The starting design was an antibody Fv modelled against a DUF433 domain-containing protein from an unclassified Scytonema, with both variable domains resting on the target. None of the binders described here was made or assayed, and all structures and binding outcomes are predictions.

Target sequence: MKKIIKVTSQGISLDQFIIWAVAEKIGILNQPVDDPAFLGITYRSGASGMRVPVLQGTGLRVQTVVIANQQWGLSVPQIADEYNLSENQVHEALAFYVAHSQEIDRAIAAEQAFESHHV

Starting design: VH: EVQLVQSGAEVKKPGDSLKISCKGSGYDFRRGWIGWVRQKPGKGLEWMGIILTGFDITRYSPSSLGQVSISVDKSISTAYLQWSSLKASDTAMYYCARIGAEGGEDSNPDAYDYWGQGTLVTVSS VL: QSVLTQPPSVSAAPGQKVTISCSGSNSNFGFNEVSWYQQLPETAPKLLIYENSKRPSGIPDRFSGSKSGTSATLGITGLQTGDEADYYCGTIFESSLRTVFGTGTKVTVL

Co-folded model of the target and the binder:
């Protein structure tokens, strides 16, 4: 009720408000779910309820493997040794990244934007 | 059990060099990170830098860059924090702390799960 | 250099609840995992909370953590005189390996 009243007092029509509310609900319904092509990857709740892909059984985020590979320059065997993973687990995380790169790149970039705003 | 044991307190003069140590035990020291955190008298925690111990990858805070050096000796599971020339403003408690990278659901690369007891460094003229 | 703001102090009587906020400056803080540390007088910090709300083994459930948007919160229920300490939030930026600690909050038990 108060949200609708505030929107209409700002000159936004009820139709426009309904369109925005439906778009918000579609975003919620589009939360990521497990990809059956990647049985070793699952999602956990992250900060603020956002879903975060992890290596199943580890709690380790897929983005952690991606950062270690792409930004630190570690090879697959080096990442496996560092995090006590099999090389197959590391390969699966990197393959998941290729298939889901927009999702993971967005999460990495958001962290970088917050850091650079405060450096 | 995981332990980080630091070298003893130091009393120094401005211009002195100093190397303090942090020895890890109870885990594979080649995995994870060791961070250094200082706390000046009556002040909060200030991150100084970190080292990924298996690969000698270091990062420094802006205030620490060029002022201190972080290193490891993996053969004795020891990390170091080193000054070439101490200043009076370096008077502080210095902590080492680890970020574990051991597998399982308890792996957490975003928290310092074990801390050393601290090394008090006093620099006075 | 700190980007995480905490109240300087909070206080309450034994048995009561305190909450400590940890505020980032924008919505991108929502992507960071927050940890909380207790520093008892004359001691090293100790991890209380990681991944926003998880407790390590040995931390009693009267310590709780939550995070929403640009703010994280540590709750302490059943306040005891042994809880009188400084409390810090913290986060690690994975790409840069930087850590930022909050400004710290002194908890006083009245």
């Amino acid at each position: 009720m108060k949200k609708i009243i505030k929107v209409t007092s700002q000159g936004i029509s009820l139709d426009q408000f309904i369109i925005w509310a439906v778009a918000e609900k579609i975003g919620i319904l589009n939360q990521p779910v497990d990809d059956p092509a990647f049985l070793g990857i699952t999602y956990r709740s992250g900060a603020s309820g956002m879903r975060v892909p992890v290596l199943q059984g580890t709690g380790l985020r897929v983005q952690t493997v991606v950062i270690a590979n792409q930004q630190w320059g570690l090879s697959v065997p080096q990442i496996a040794d560092e995090y006590n993973l099999s090389e197959n687990q590391v390969h699966e995380a990197l393959a998941f990244y290729v298939a889901h790169s927009q999702e993971i790149d967005r999460a990495i970039a958001a962290e970088q934007a917050f850091e650079s705003h405060h450096v | 059990e995981v332990q980080l044991v630091q070298s003893g307190a130091e009393v120094k003069k401005p211009g002195d060099s100093l190397k303090i140590s942090c020895k890890g035990s109870g885990y594979d020291f080649r995995r994870g990170w060791i961070g250094w955190v200082r706390q000046k008298p009556g002040k909060g925690l200030e991150w100084m830098g970190i080292i990924l111990t298996g690969f000698d990858i270091t990062r420094y805070s802006p205030s620490s860059l060029g002022q201190v050096s972080i290193s490891v000796d993996k053969s004795i599971s020891t990390a170091y924090l080193q000054w070439s020339s101490l200043k009076a403003s370096d008077t502080a408690m210095y902590y080492c702390a680890r970020i574990g990278a051991e597998g399982g659901e308890d792996s957490n690369p975003d928290a310092y799960d074990y801390w050393g007891q601290g090394t008090l460094v006093t620099v006075s003229s | 250099q700190s980007v995480l703001t905490q109240p300087p102090s909070v206080s309450a009587a034994p048995g009561q609840k305190v909450t400590i906020s940890c505020s980032g400056s924008n919505s991108n803080f929502g992507f960071n995992e927050v940890s909380w540390y207790q520093q008892l007088p004359e001691t090293a910090p100790k991890l209380l909370i990681y991944e926003n709300s998880k407790r390590p083994s040995g931390i009693p459930d009267r310590f709780s953590g939550s995070k929403s948007g640009t703010s994280a919160t540590l709750g302490i229920t059943g306040l005891q005189t042994g809880d009188e300490a400084d409390y810090y939030c913290g986060t690690i930026f994975e790409s840069s390996l930087r850590t930022v600690f909050g400004t710290g909050t002194k908890v006083t038990v009245l």

Numbering runs sequentially along each chain, without an antibody scheme. Binder residues are marked VH or VL, and unmarked residues are the target's.

VH Arg31 formed a salt bridge with Asp81, while VH Trp33, VH Leu52 and VH Phe55 covered Trp72 and Leu74. The first and third VL loops gathered around Phe114, and VL Glu94 paired with Arg61.

Trial 1 combined VL E33D and VL S95D. VL Glu33 had formed a salt bridge with Arg44, and VL Ser95 had hydrogen-bonded to Gln71, Gln112 and, through its backbone, Glu111. Predicted binding after these mutations was greatly reduced. The model could not place the variant reliably, so its contacts were unknown. An added carboxylate near Glu111 may have been repelled, though the shorter acid at VL 33 could also have contributed.

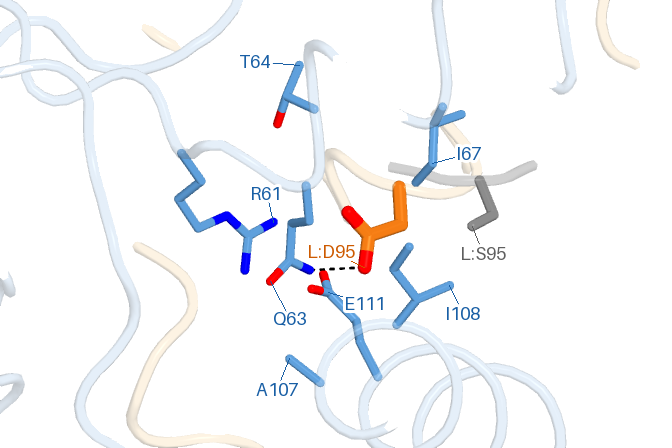
VL S95D, with the old side chain in gray, the new in orange, and target residues including Arg61, Ile67 and Glu111 in blue. Throughout, dashed lines are the polar contacts of just the one model drawn; the description keeps to bonds found in a majority of the models.

Trial 2 made VH A101V and VH G103I. VH Ala101 had rested against Glu82 and Tyr83, while VH Gly103 only grazed Tyr83 and Asn84. The pair probably made little difference to predicted binding, and the start remained the running best. VH Val101 kept Tyr83 but lost Glu82, and VH Ile103 reached Thr58, Leu60 and Tyr83. VH Arg31 also came away from Asn84, so gains and losses in packing may have cancelled.

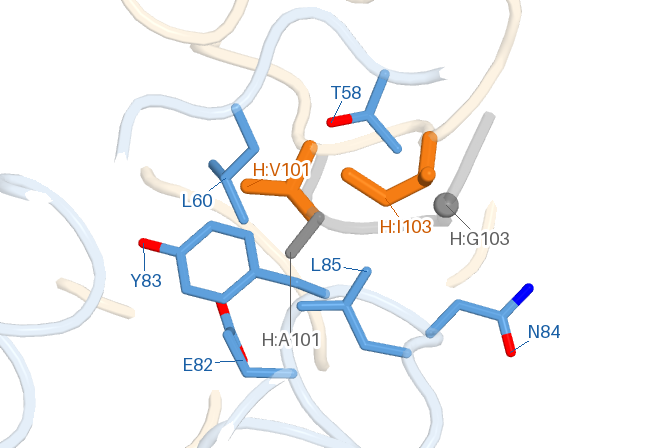
VH A101V and VH G103I beside Thr58, Leu60, Glu82 and Tyr83.

Trial 3 paired VH S107T with VL S96Q. VH Ser107 had brushed Thr58, and VL Ser96 had hydrogen-bonded to Glu115. By the model's reckoning, the variant was a weaker binder than the running best. No dependable arrangement emerged to explain this, although glutamine may have been too long to reproduce the serine's bond.

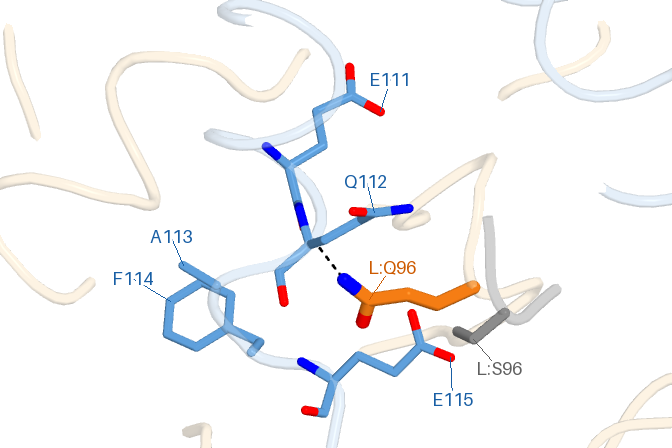
VL S96Q beside the target stretch from Glu111 to Glu115.

Trial 4 introduced VH G103R and VL S95D. The glycine had lain at the edge of Tyr83 and Asn84, and the serine had bonded to Gln71, Glu111 and Gln112. The computed call was much weaker binding than the running best, with no trustworthy pose. Both variants carrying VL Asp95 had now fared badly, which cast suspicion on an acid there without isolating it.

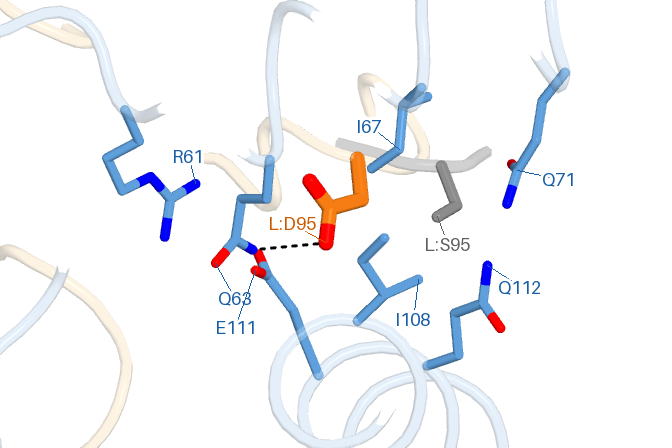
VL S95D with Gln71, Glu111 and Gln112 among the surrounding target residues.

Trial 5 made VL F31Y and VL F93S. VL Phe31 had touched Met50 and Ala110, and VL Phe93 had lain along Glu111, Phe114 and Glu115. The predicted consequence was weakened binding. The complex was too uncertain to read contacts from, but removing an aromatic ring beside Phe114 was a plausible cost.

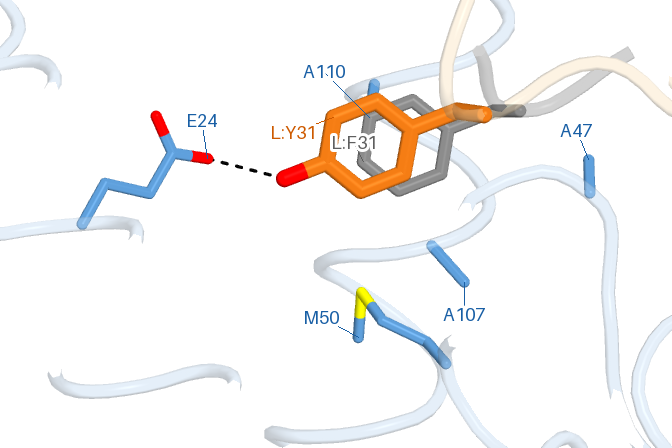
VL F31Y near Ala47, Met50 and Ala110.

Trial 6 combined VH I57F and VH G104N. VH Ile57 had lightly touched Trp72 and Leu74, and VH Gly104 had skimmed the loop from Gly57 to Gly59. Modelled binding afterwards was sharply reduced, and the Fv found no convincing position. Either larger side chain might have crowded the interface, but there were no contacts to confirm it.

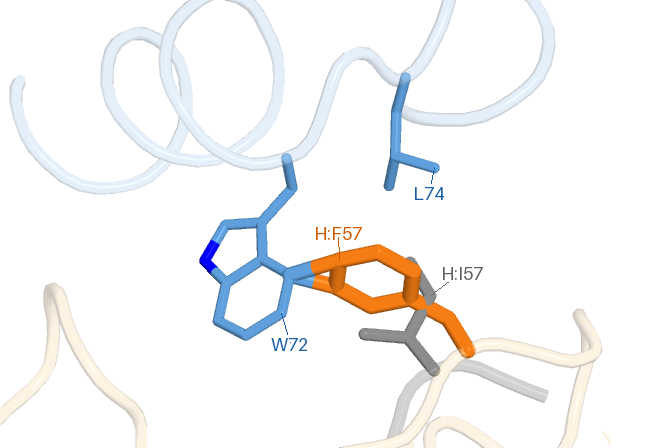
VH I57F beside Trp72 and Leu74.

Trial 7 paired VH E102D with VL E33F. VH Glu102 had only just reached Tyr83, whereas VL Glu33 had its salt bridge with Arg44. The pair was predicted to improve binding greatly and became the running best. VL Phe33 gave up the bridge and settled against Gly46, Ala47 and Arg61, while VH Asp102 merely grazed Asn84. Elsewhere, VH Glu105 gained a backbone bond to Gly59, VL Leu4 met Phe114, and some VL contacts with Glu111 disappeared. A ring can cover backbone and the flat face of an arginine, which may have been worth more than the ion pair, though neither mutation was tested alone.

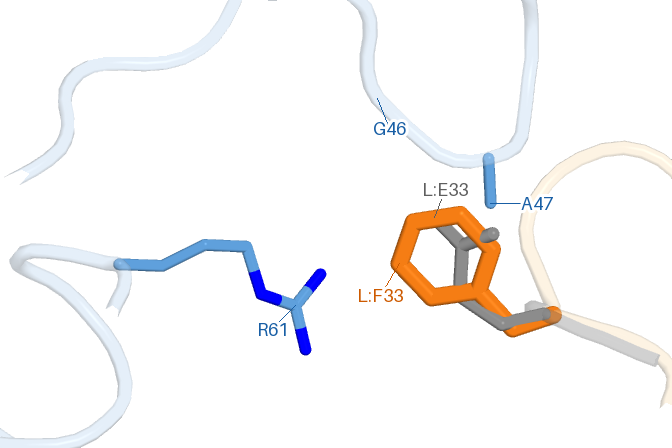
VL E33F with Gly46, Ala47 and Arg61, the old binder superimposed on the new pose.

Trial 8 added VL G30R and VL L97A. VL Gly30 had made glancing contact with Ala47 and Ser48, and VL Leu97 had leaned on Trp72. The model judged this variant a stronger binder than the running best, and both mutations were carried forward. VL Arg30 remained peripheral, and VL Ala97 still touched Trp72, where VH Ile57 replaced VH Leu52. The VH Glu105 bond to Gly59 was lost. Repacking around the tryptophan may have helped, but the contacts gave no clear explanation.

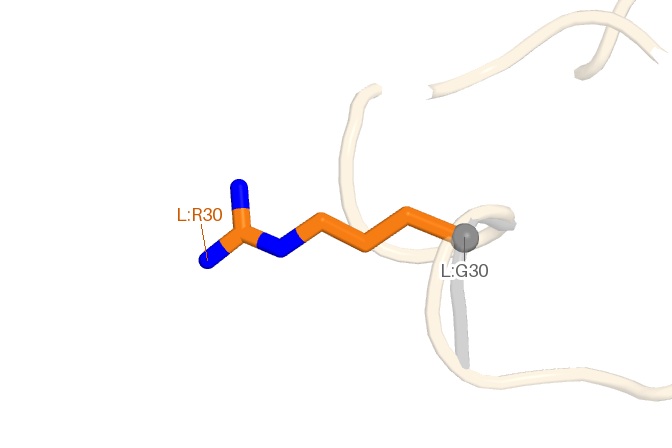
VL G30R, with no target residue near enough to be drawn.

Trial 9 made VL N28K and VL F29Y. Both original residues had touched Phe114, and VL Asn28 also met Ala113. The binding prediction came back far below the running best. VL Lys28 held no lasting contact, while VL Tyr29 spread over Ala113, Phe114, His117 and His118 and hydrogen-bonded to His117. VL Leu4 lost Phe114, and VL Phe31 lost Ser48 and Ala110. New contacts toward the target's C-terminus apparently did not repay the packing they displaced.

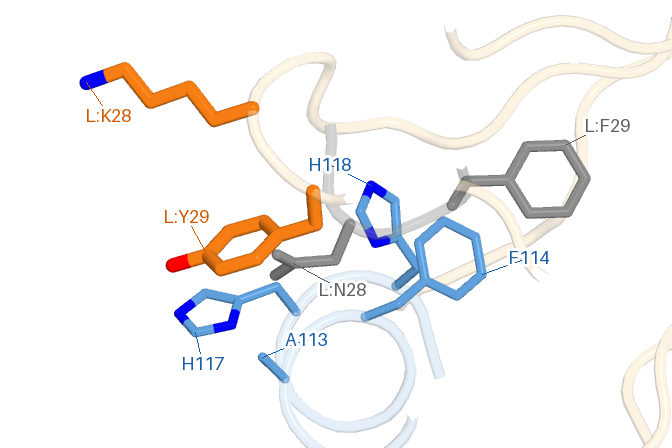
VL N28K and VL F29Y with Ala113, Phe114, His117 and His118, the old binder superimposed on the new pose.

Trial 10 combined VL R30Y and VL E94A. VL Arg30 had brushed Ala47 and Ser48. VL Glu94, although close to the like-charged Glu111, had paired with Arg61, hydrogen-bonded to Gln63 and Thr64, and touched Ile67. The expected consequence was severely weakened binding. The pose shifted, leaving VL Ala94 with only a backbone bond to Glu111. VL Tyr30 reached Ser48 and Ala110, but VL Leu4 and VL Asn28 left Phe114. Loss of the glutamate's polar network seemed the likelier cause.

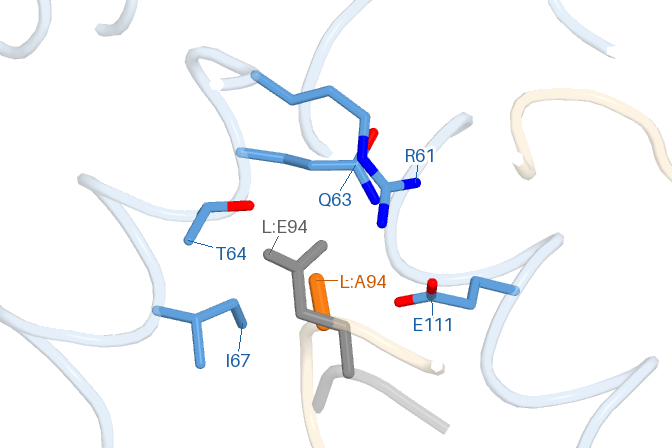
VL E94A among Arg61, Gln63, Thr64, Ile67 and Glu111.

Trial 11 paired VH P109F with VL E94D. VH Pro109 had rested on Thr64, which VL Glu94 also engaged along with Arg61, Gln63 and Ile67. Computed binding after the change was reduced. VH Phe109 lay against Leu60 and Tyr83 instead, and VL Asp94 kept the salt bridge and the Thr64 bond but lost Gln63. The acid's reach may therefore have mattered as well as its charge, though replacing proline could also have loosened the VH loop.

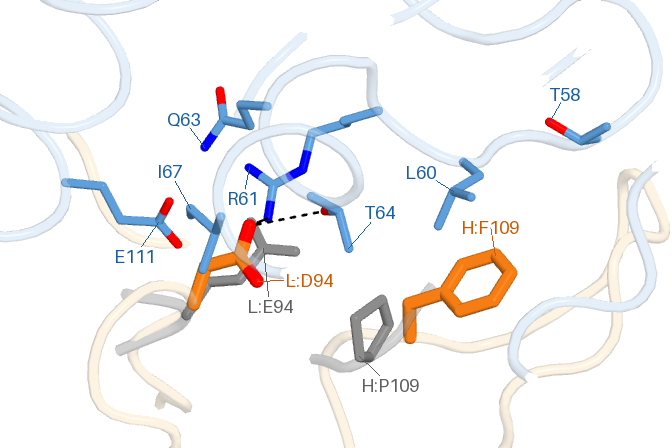
VL E94D and VH P109F near Leu60, Arg61, Gln63 and Thr64.

Trial 12 made VL F29L and VL S95G. VL Phe29 had sat against Phe114, and VL Ser95 had hydrogen-bonded to Gln71. The pair was predicted to impair binding heavily. VL Leu29 made no stable contact, VL Gly95 formed a backbone bond to Trp72 instead of the Gln71 bond, and VL Leu4 and VL Asn28 lost Phe114. The cluster around Phe114 may have needed the ring, and glycine may have added unhelpful flexibility.

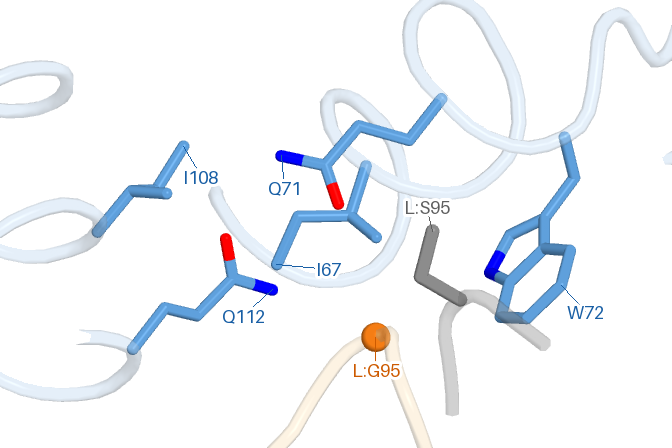
VL S95G near Gln71, Trp72 and Gln112.

Trial 13 combined the reversion VH D102E with VH G103P. VH Asp102 had grazed Tyr83 and Asn84, and VH Gly103 by now shared a backbone hydrogen bond with Tyr83. By the model's estimate, the variant bound more strongly than the running best, which it replaced. VH Glu102 hydrogen-bonded to Asn84, and VH Pro103 nestled against Thr58 and Leu60. VH Gly104 and VH Glu105 bonded backbone to backbone with Gly59, and VH Asn108 gained a bond to Thr64. Proline may have fixed a loop shape suited to this pairing, which isoleucine had not produced in the earlier background.

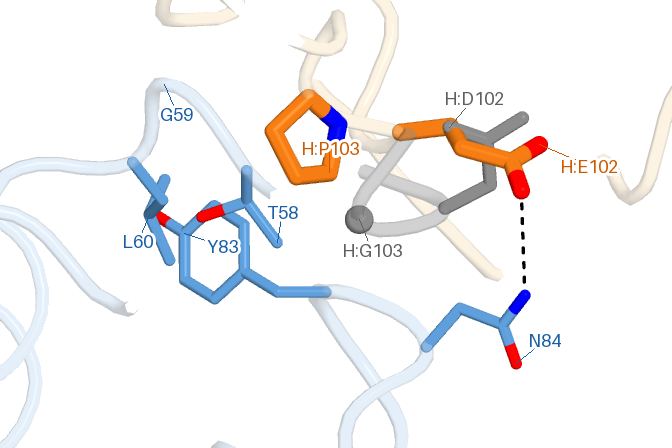
VH D102E and VH G103P beside Thr58, Gly59, Leu60, Tyr83 and Asn84.

Trial 14 made VH W33F and VH N108F. VH Trp33 had touched Trp72, while VH Asn108 had met Leu60 and hydrogen-bonded to Thr64 and the Arg61 backbone. The modelled call was weaker binding than the running best. VH Phe33 kept Trp72 and VH Phe108 kept Leu60, but the asparagine's bonds vanished, as did the VH Glu105 bond to Gly59. Nonpolar bulk probably could not replace the amide, although the smaller ring at VH 33 may have shared the cost.

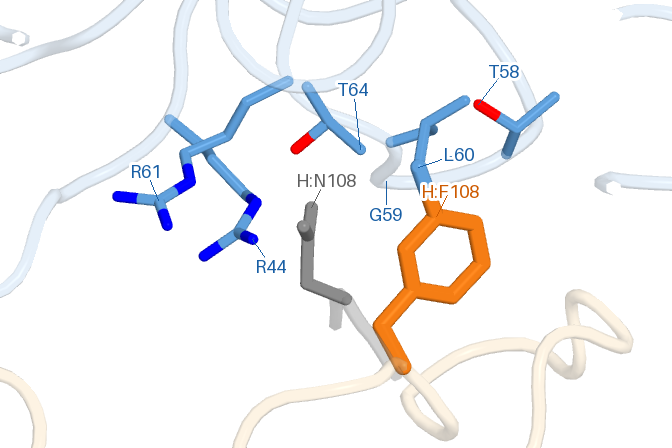
VH N108F near Gly59, Leu60, Arg61 and Thr64.

The best design overall came from trial 13 and differed from the start by VH G103P, VL G30R, VL E33F and VL L97A. It was predicted to bind far better than the start, with a confidently modelled interface.

Final design: VH: EVQLVQSGAEVKKPGDSLKISCKGSGYDFRRGWIGWVRQKPGKGLEWMGIILTGFDITRYSPSSLGQVSISVDKSISTAYLQWSSLKASDTAMYYCARIGAEPGEDSNPDAYDYWGQGTLVTVSS VL: QSVLTQPPSVSAAPGQKVTISCSGSNSNFRFNFVSWYQQLPETAPKLLIYENSKRPSGIPDRFSGSKSGTSATLGITGLQTGDEADYYCGTIFESSARTVFGTGTKVTVL

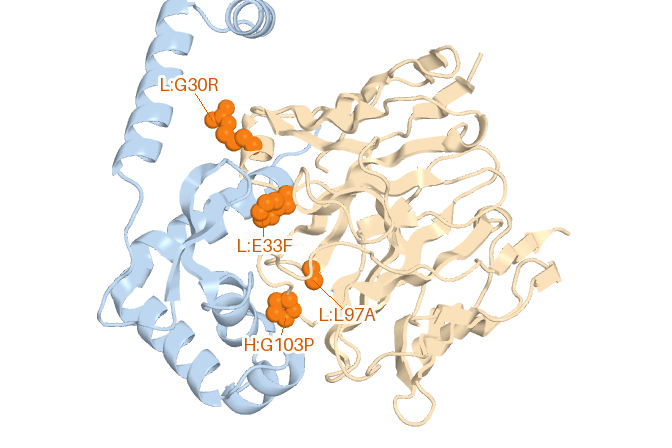
The final complex, with the target in pale blue, the binder in pale orange, and side chains that differ from the start as orange spheres.

Against this target, the predictions favored nonpolar cover on several patches: phenylalanine at VL 33 over Gly46, Ala47 and Arg61, phenylalanines at VL 29 and VL 93 around Phe114, and VH Trp33, VH Phe55 and VH Ile57 over Trp72 and Leu74. Alanine sufficed at VL 97. They also favored proline at VH 103, with the following backbone paired to Gly59. The preferred polar partners were glutamate at VL 94 for Arg61, Gln63 and Thr64, asparagine at VH 108, and serines at VL 95 and VL 96 for Gln71 and Glu115. The salt bridges from VH Arg31 to Asp81 and VL Glu51 to Arg44 were retained but never probed. Because mutations came in pairs, individual preferences remained inferences, but the predictions argued against an acid at VL 95, a shorter side chain at VL 94, bulk in place of hydrogen bonds at VH 108, and disturbing the packing around Phe114.